User: The target is a putative bacterial 3-methyladenine DNA glycosylase, with this sequence: MAAIRRTDLARSASVVAPWLLNKLLVSTVDGRTVAGRIAEVEAYEQDDPASHTFGGRTARNEVMFGRAGHLYVYLSYGIHFCANVVTGPEGSGEAVLIRSVAIESGLDDAAARRGDRPRRELSNGPGKLCQAFGVGLPHDGADLLAGGPVRLLDDGVAPPPHPLVGPRIGISKGVDTPWRFRVPAEGPTT

The starting design is a 63-residue minibinder: MSRVNKILREGVKDALASFDKSPEEYKPEDKEEQLFRIDHLEDKYKGDPVLQELLAELREKVQ

What does the site look like?

Advisor: On the target, strand residues Y74, L75, I79, H80 and F81 join loop residues Y77 and G78 in a largely nonpolar surface. The site also takes in helical residues R113, R114, G127, K128, Q131, L137 and P138, and loop residues R60, G115, R117 and G170. All structures and binding outcomes here are computed, not measured.

User: The starting design has no reliable pose, so its loop residue E25 has no contacts to assign. Suppose someone swaps in E25D. Is that a predicted upgrade for binding?

Advisor: No, more of a wash. The shorter side chain keeps the negative charge, and the pose stays uncertain. The starting design remains the baseline, the best design so far.

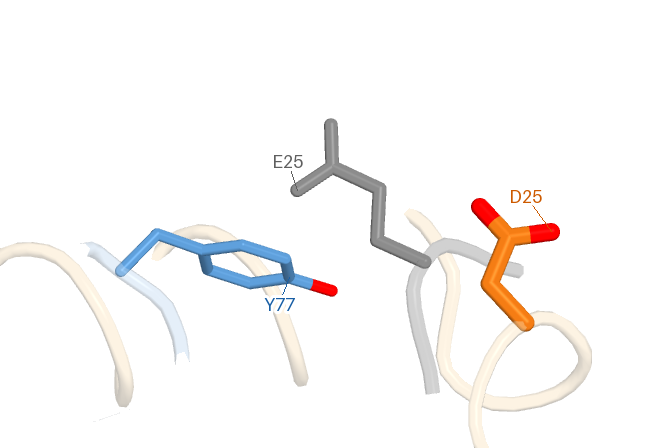
E25D is shown near target Y77, with the old side chain gray, the new one orange and target residues blue. Here and below, any dashes link polar atoms that lie close in one sampled model; the text counts only contacts that most of the models share.

User: Binder R37, in helix 2, also lacks assignable contacts. Does R37H retain, exceed or fall short of the baseline's predicted binding?

Advisor: It exceeds it and becomes the baseline. A credible pose appears, with H37 against target I79, H80, G127 and Q131 and hydrogen bonded to Q131. A compact, mostly neutral ring probably suits this spot better than a long cation close to target K128.

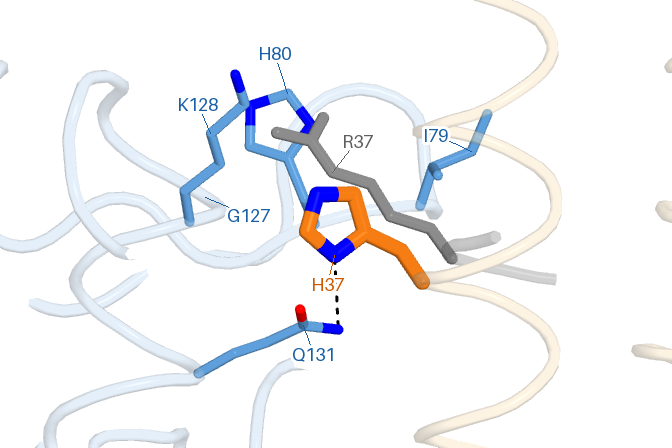
R37H is shown with target I79, H80, G127, K128 and Q131.

User: Binder L8, in helix 1, rests against target F81 and L137. How does L8P compare with the baseline in predicted affinity?

Advisor: It falls far short, and no dependable pose remains. Proline likely distorts the helix while also removing leucine's hydrophobic contact.

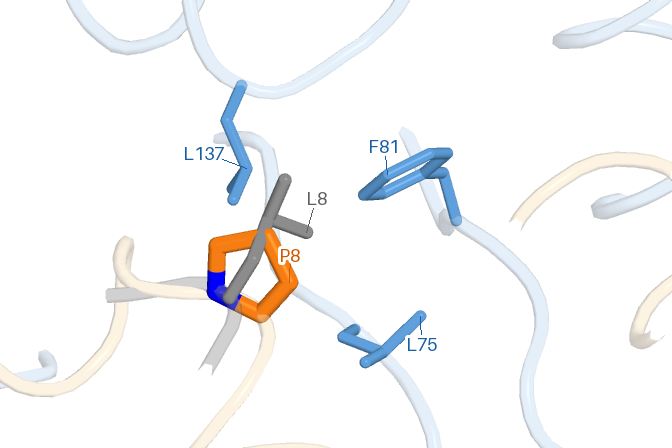
L8P is shown with target L75, F81 and L137.

User: Binder E33, in helix 2, forms salt bridges with target R114 and R117 and lies against K128. Is E33T predicted to strengthen or weaken binding?

Advisor: To weaken it greatly. The binder has no convincing placement, presumably because short, neutral threonine cannot pair with the arginines.

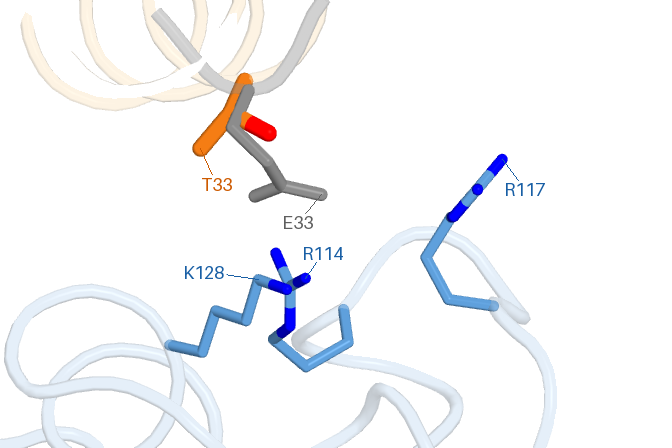
E33T is shown with target R114, R117 and K128.

User: Binder loop residue Y45 just grazes target P138. Does Y45Q make the modelled binder stickier?

Advisor: No, less sticky. Q45 keeps no lasting contact with the target. So light a touch hardly explains the loss, though tyrosine may also support the binder's own fold.

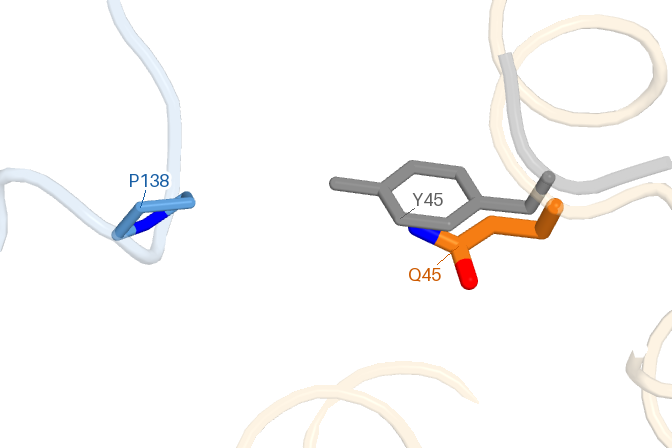
Y45Q is shown with target P138.

User: Binder V4, in helix 1, sits against target L137 and P138. Would V4G be an upgrade in predicted binding?

Advisor: No, a downgrade. G4 only brushes L137. Binder L8 trades target F81 for L75, and binder D14 gains a salt bridge with target R60. Those gains apparently cannot offset the lost hydrophobic cover and perhaps a looser helix.

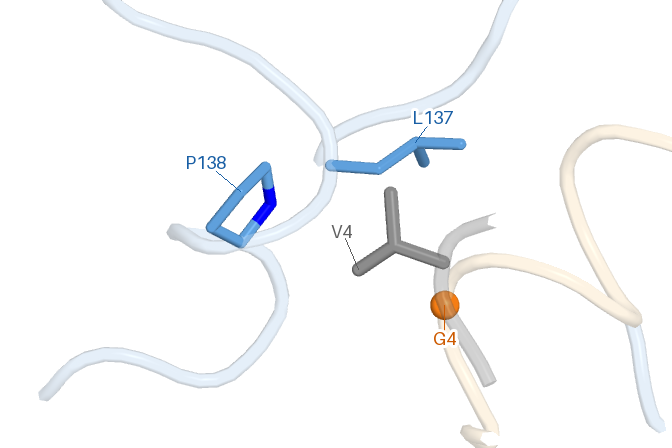
V4G is shown with target L137 and P138.

User: Binder L41, in helix 2, contacts target F81. Does the L41A candidate retain, exceed or fall short of the baseline's computed binding?

Advisor: It falls short, and its pose becomes uncertain. Alanine is probably too small to fill the space beside the aromatic ring.

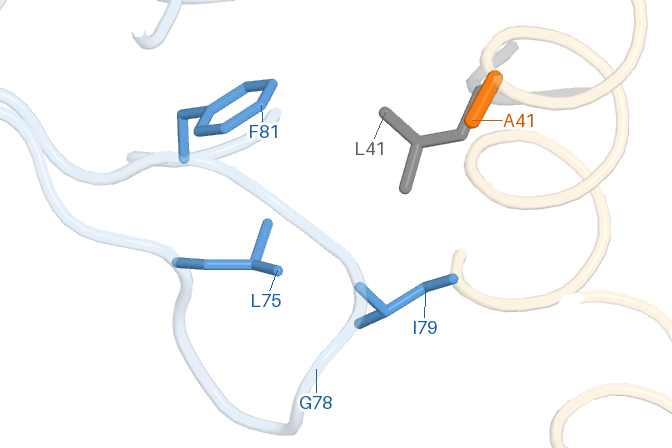
L41A is shown with target L75, G78, I79 and F81.

User: Binder Q34, in helix 2, makes only glancing contact with target I79. How does Q34H compare in expected affinity?

Advisor: It outperforms the baseline by a wide margin and replaces it. H34 settles against I79, and binder L58 now meets target G78, although binder H37 loses its hydrogen bond to Q131. A flat ring plausibly covers isoleucine better than a flexible amide does.

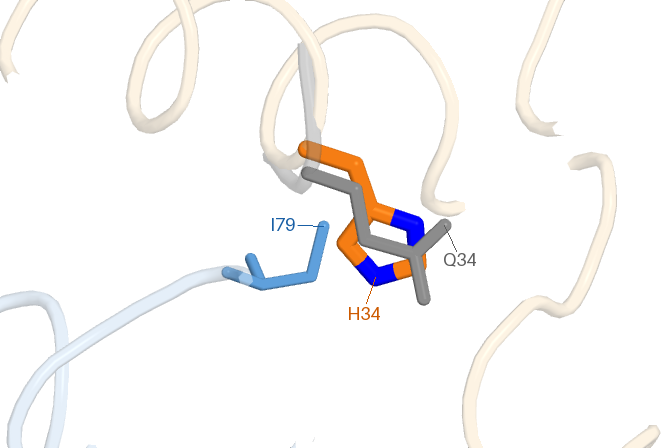
Q34H is shown with target I79.

User: Binder E33 still pairs with target R114 and R117 and touches K128. Is E33R predicted to strengthen or weaken binding?

Advisor: To weaken it sharply, leaving no trustworthy pose. Reversing the charge likely turns attraction to this basic cluster into repulsion.

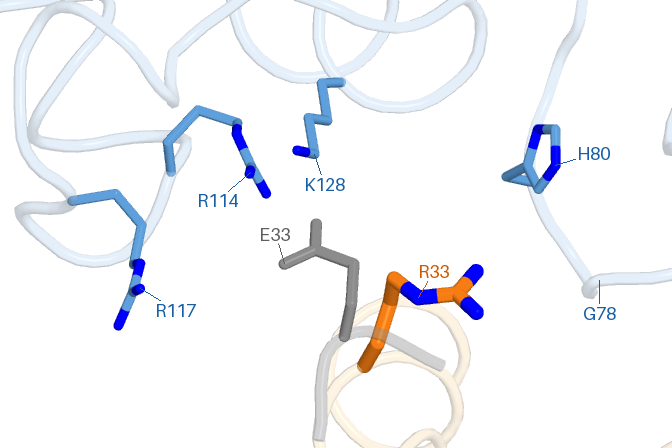
E33R is shown with target G78, H80, R114, R117 and K128.

User: At that same position beside the target's arginines, does E33D make the binder stickier in the predictions?

Advisor: No, far less sticky. D33 keeps the salt bridge to R114 but misses R117 and K128. Binder F36 also loses target R117, and binder I38 loses target I79. Charge alone seems insufficient without glutamate's extra reach.

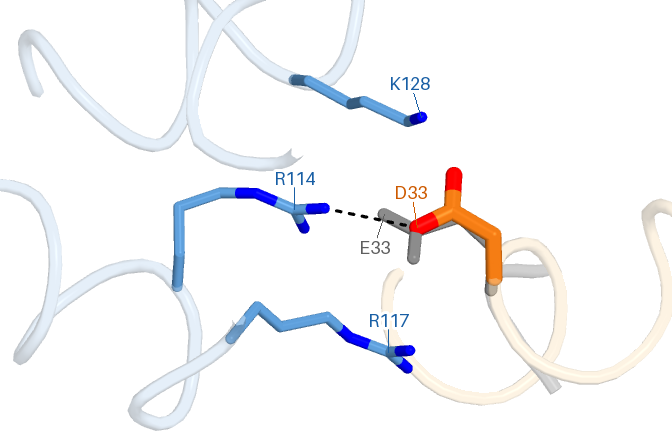
E33D is shown with target R114, R117 and K128.

User: Binder loop residue S22 lies against target Y77. Suppose S22N goes in. Is that an upgrade for predicted binding?

Advisor: Yes, an upgrade, and it carries forward. N22 touches the same tyrosine, so the contacts don't explain the gain. The amide may cover the ring better or steady the loop.

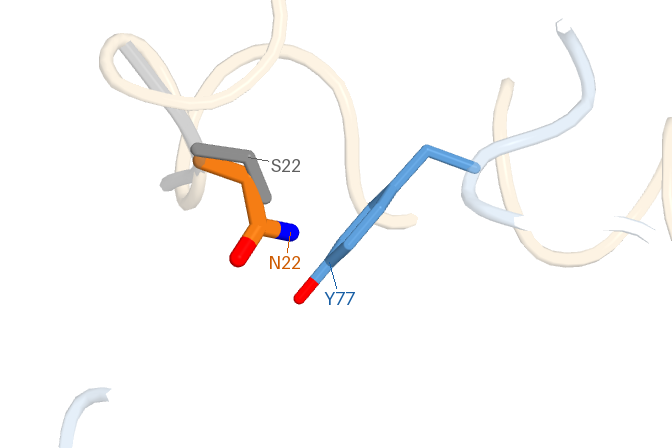
S22N is shown with target Y77.

User: With binder E33 still engaging target R114, R117 and K128, does E33Y retain, exceed or fall short of the baseline's modelled binding?

Advisor: It falls far short, with no reliable placement. Tyrosine has length but no negative charge. Together, the substitutions here suggest that the position needs both.

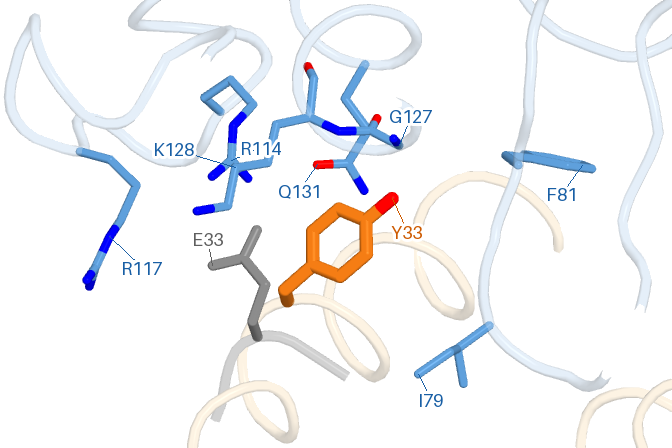
E33Y is shown with target I79, F81, R114, R117, G127, K128 and Q131.

User: Binder G11, in helix 1, lightly touches target L75 and G78. How does G11Q compare in predicted affinity?

Advisor: It outperforms the baseline and takes its place. Q11 lies along L75 and hydrogen bonds to its backbone, while binder L41 gains contact with L75 too. Glutamine probably fills a gap and satisfies an exposed backbone group, and it generally favors helices more than glycine does.

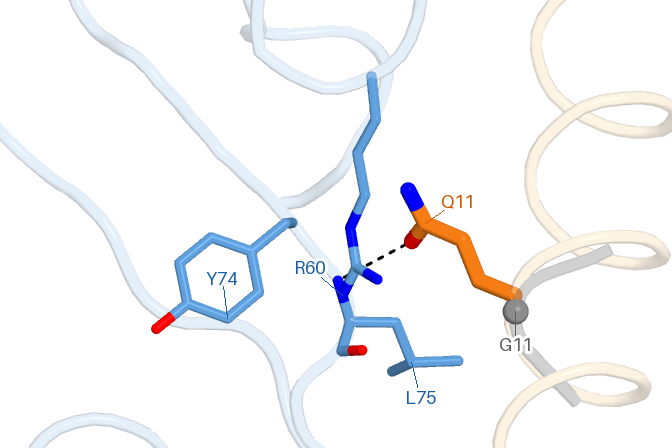
G11Q is shown with target R60, Y74 and L75.

User: Binder L58, in helix 3, rests on target G78 and I79. Is L58P predicted to strengthen or weaken binding?

Advisor: To weaken it considerably. P58 keeps only I79. Binder H34 and H37 lose I79, and binder Y26 loses its hydrogen bond to the target's Y77 backbone. Binder S18 gains contact with Y77, and H34 bonds to the G78 backbone. Proline likely disturbs helix 3 and shifts the surrounding interface.

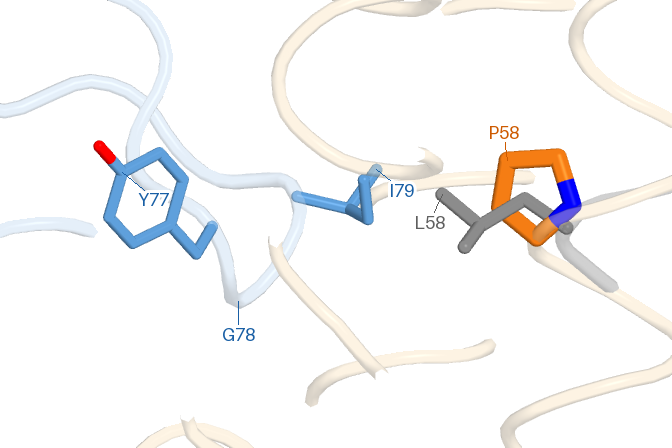
L58P is shown with target Y77, G78 and I79.

User: Binder loop residue N22 touches target Y77. Does N22A make the binder stickier, as computed?

Advisor: No, less sticky. A22 still meets Y77, so the contacts again leave the difference unexplained. Asparagine beats both serine and alanine, which hints that its size or loop geometry matters.

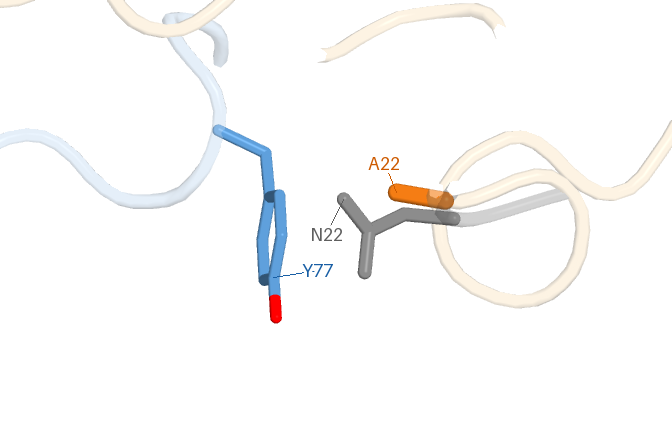
N22A is shown with target Y77.

User: Binder L41 now contacts target L75 and F81. Would swapping in L41W be a predicted upgrade for binding?

Advisor: No, a large downgrade. W41 keeps those neighbors and even hydrogen bonds to the backbone of target I79, so the contacts alone don't account for it. The bulky ring may crowd the interface. Since alanine also loses, a medium-sized side chain seems to fit best.

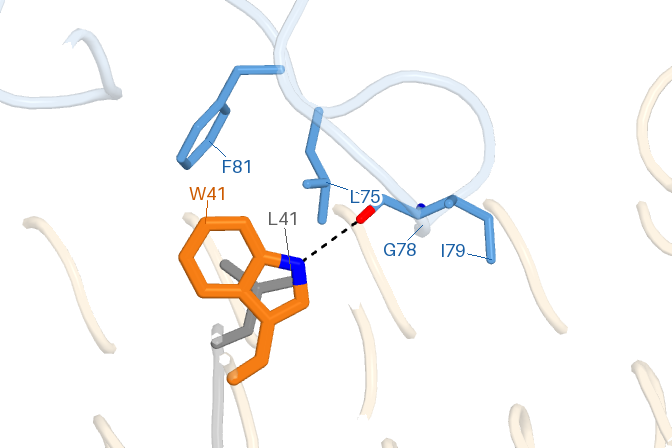
L41W is shown with target L75, G78, I79 and F81.

User: Binder loop residue E25 now lies against target Y77. Does E25I retain, exceed or fall short of the baseline's expected binding?

Advisor: It roughly retains it, and the baseline keeps E25. I25 also touches Y77, which suggests that the contact does not depend on charge.

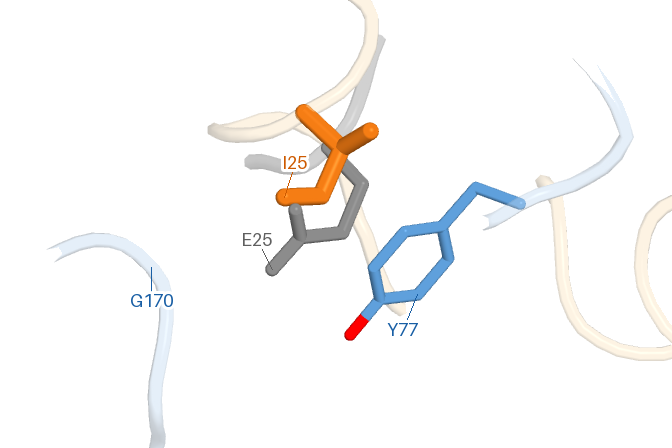
E25I is shown with target Y77 and G170.

User: Binder loop residue Y26 nestles against target Y77 and I79 and hydrogen bonds to the Y77 backbone. How does Y26D compare in predicted affinity?

Advisor: It falls far short. D26 makes no persistent target contact. Binder V4 loses target L137 and binder L41 loses target L75, although binder H37 regains its hydrogen bond to Q131. A short acid presumably replaces neither the ring's packing nor the hydroxyl's reach.

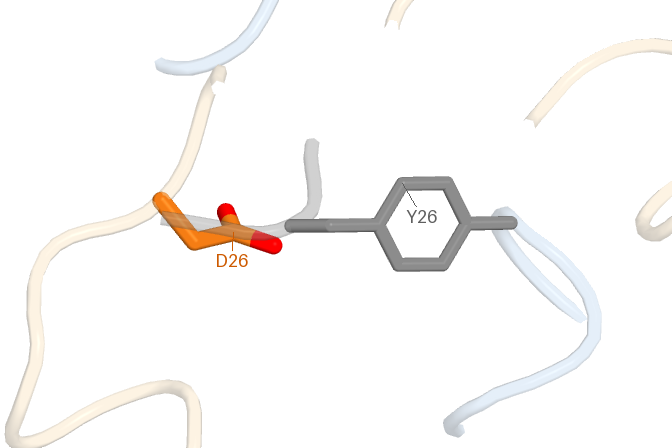
Y26D is shown with the old binder laid onto the new pose and no target residue close enough to draw.

User: Which design comes out best overall?

Advisor: The one carrying G11Q+S22N+Q34H+R37H, which has a confidently modelled interface and far better predicted binding than the start. Its sequence is: MSRVNKILREQVKDALASFDKNPEEYKPEDKEEHLFHIDHLEDKYKGDPVLQELLAELREKVQ

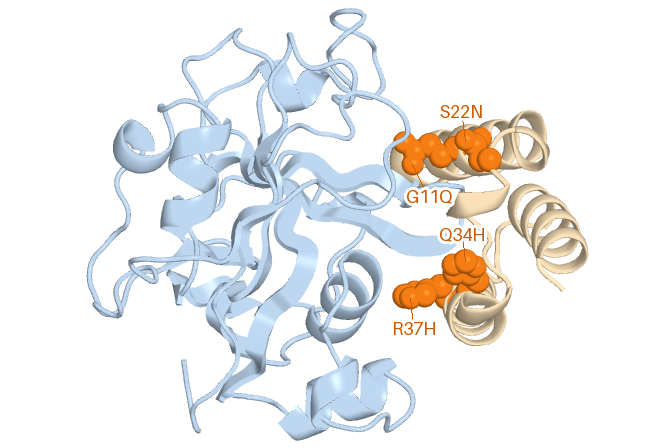
The whole final complex is shown with the target pale blue, the binder pale orange and side chains that differ from the start as orange spheres.

User: What does this target want from a binder?

Advisor: The predictions favor close packing around the target's L75 to F81 stretch, beside an acid that reaches R114 and R117. That acid is binder E33, where a shorter acid, neutral residues and a reversed charge all fare far worse.

Around target I79, they favor the binder's H34 and H37 rings, along with Y26, which also bonds to the Y77 backbone. Binder Q11 supplies a long hydrogen-bonding side chain at target L75, and N22 is the preferred residue tried at its spot beside Y77. Binder V4, L8, L41 and L58 provide moderately sized hydrophobic side chains, while Y45 is worth keeping despite its faint contact. Binder I7, A15, F36 and I38 also touch the target but are untested, and position 25 appears tolerant.

The predictions disfavor proline at helical positions 8 and 58, trimming V4, Y26 or L41, and oversizing position 41. They also caution against judging by a new hydrogen bond or salt bridge alone, since several candidates gain one and still lose.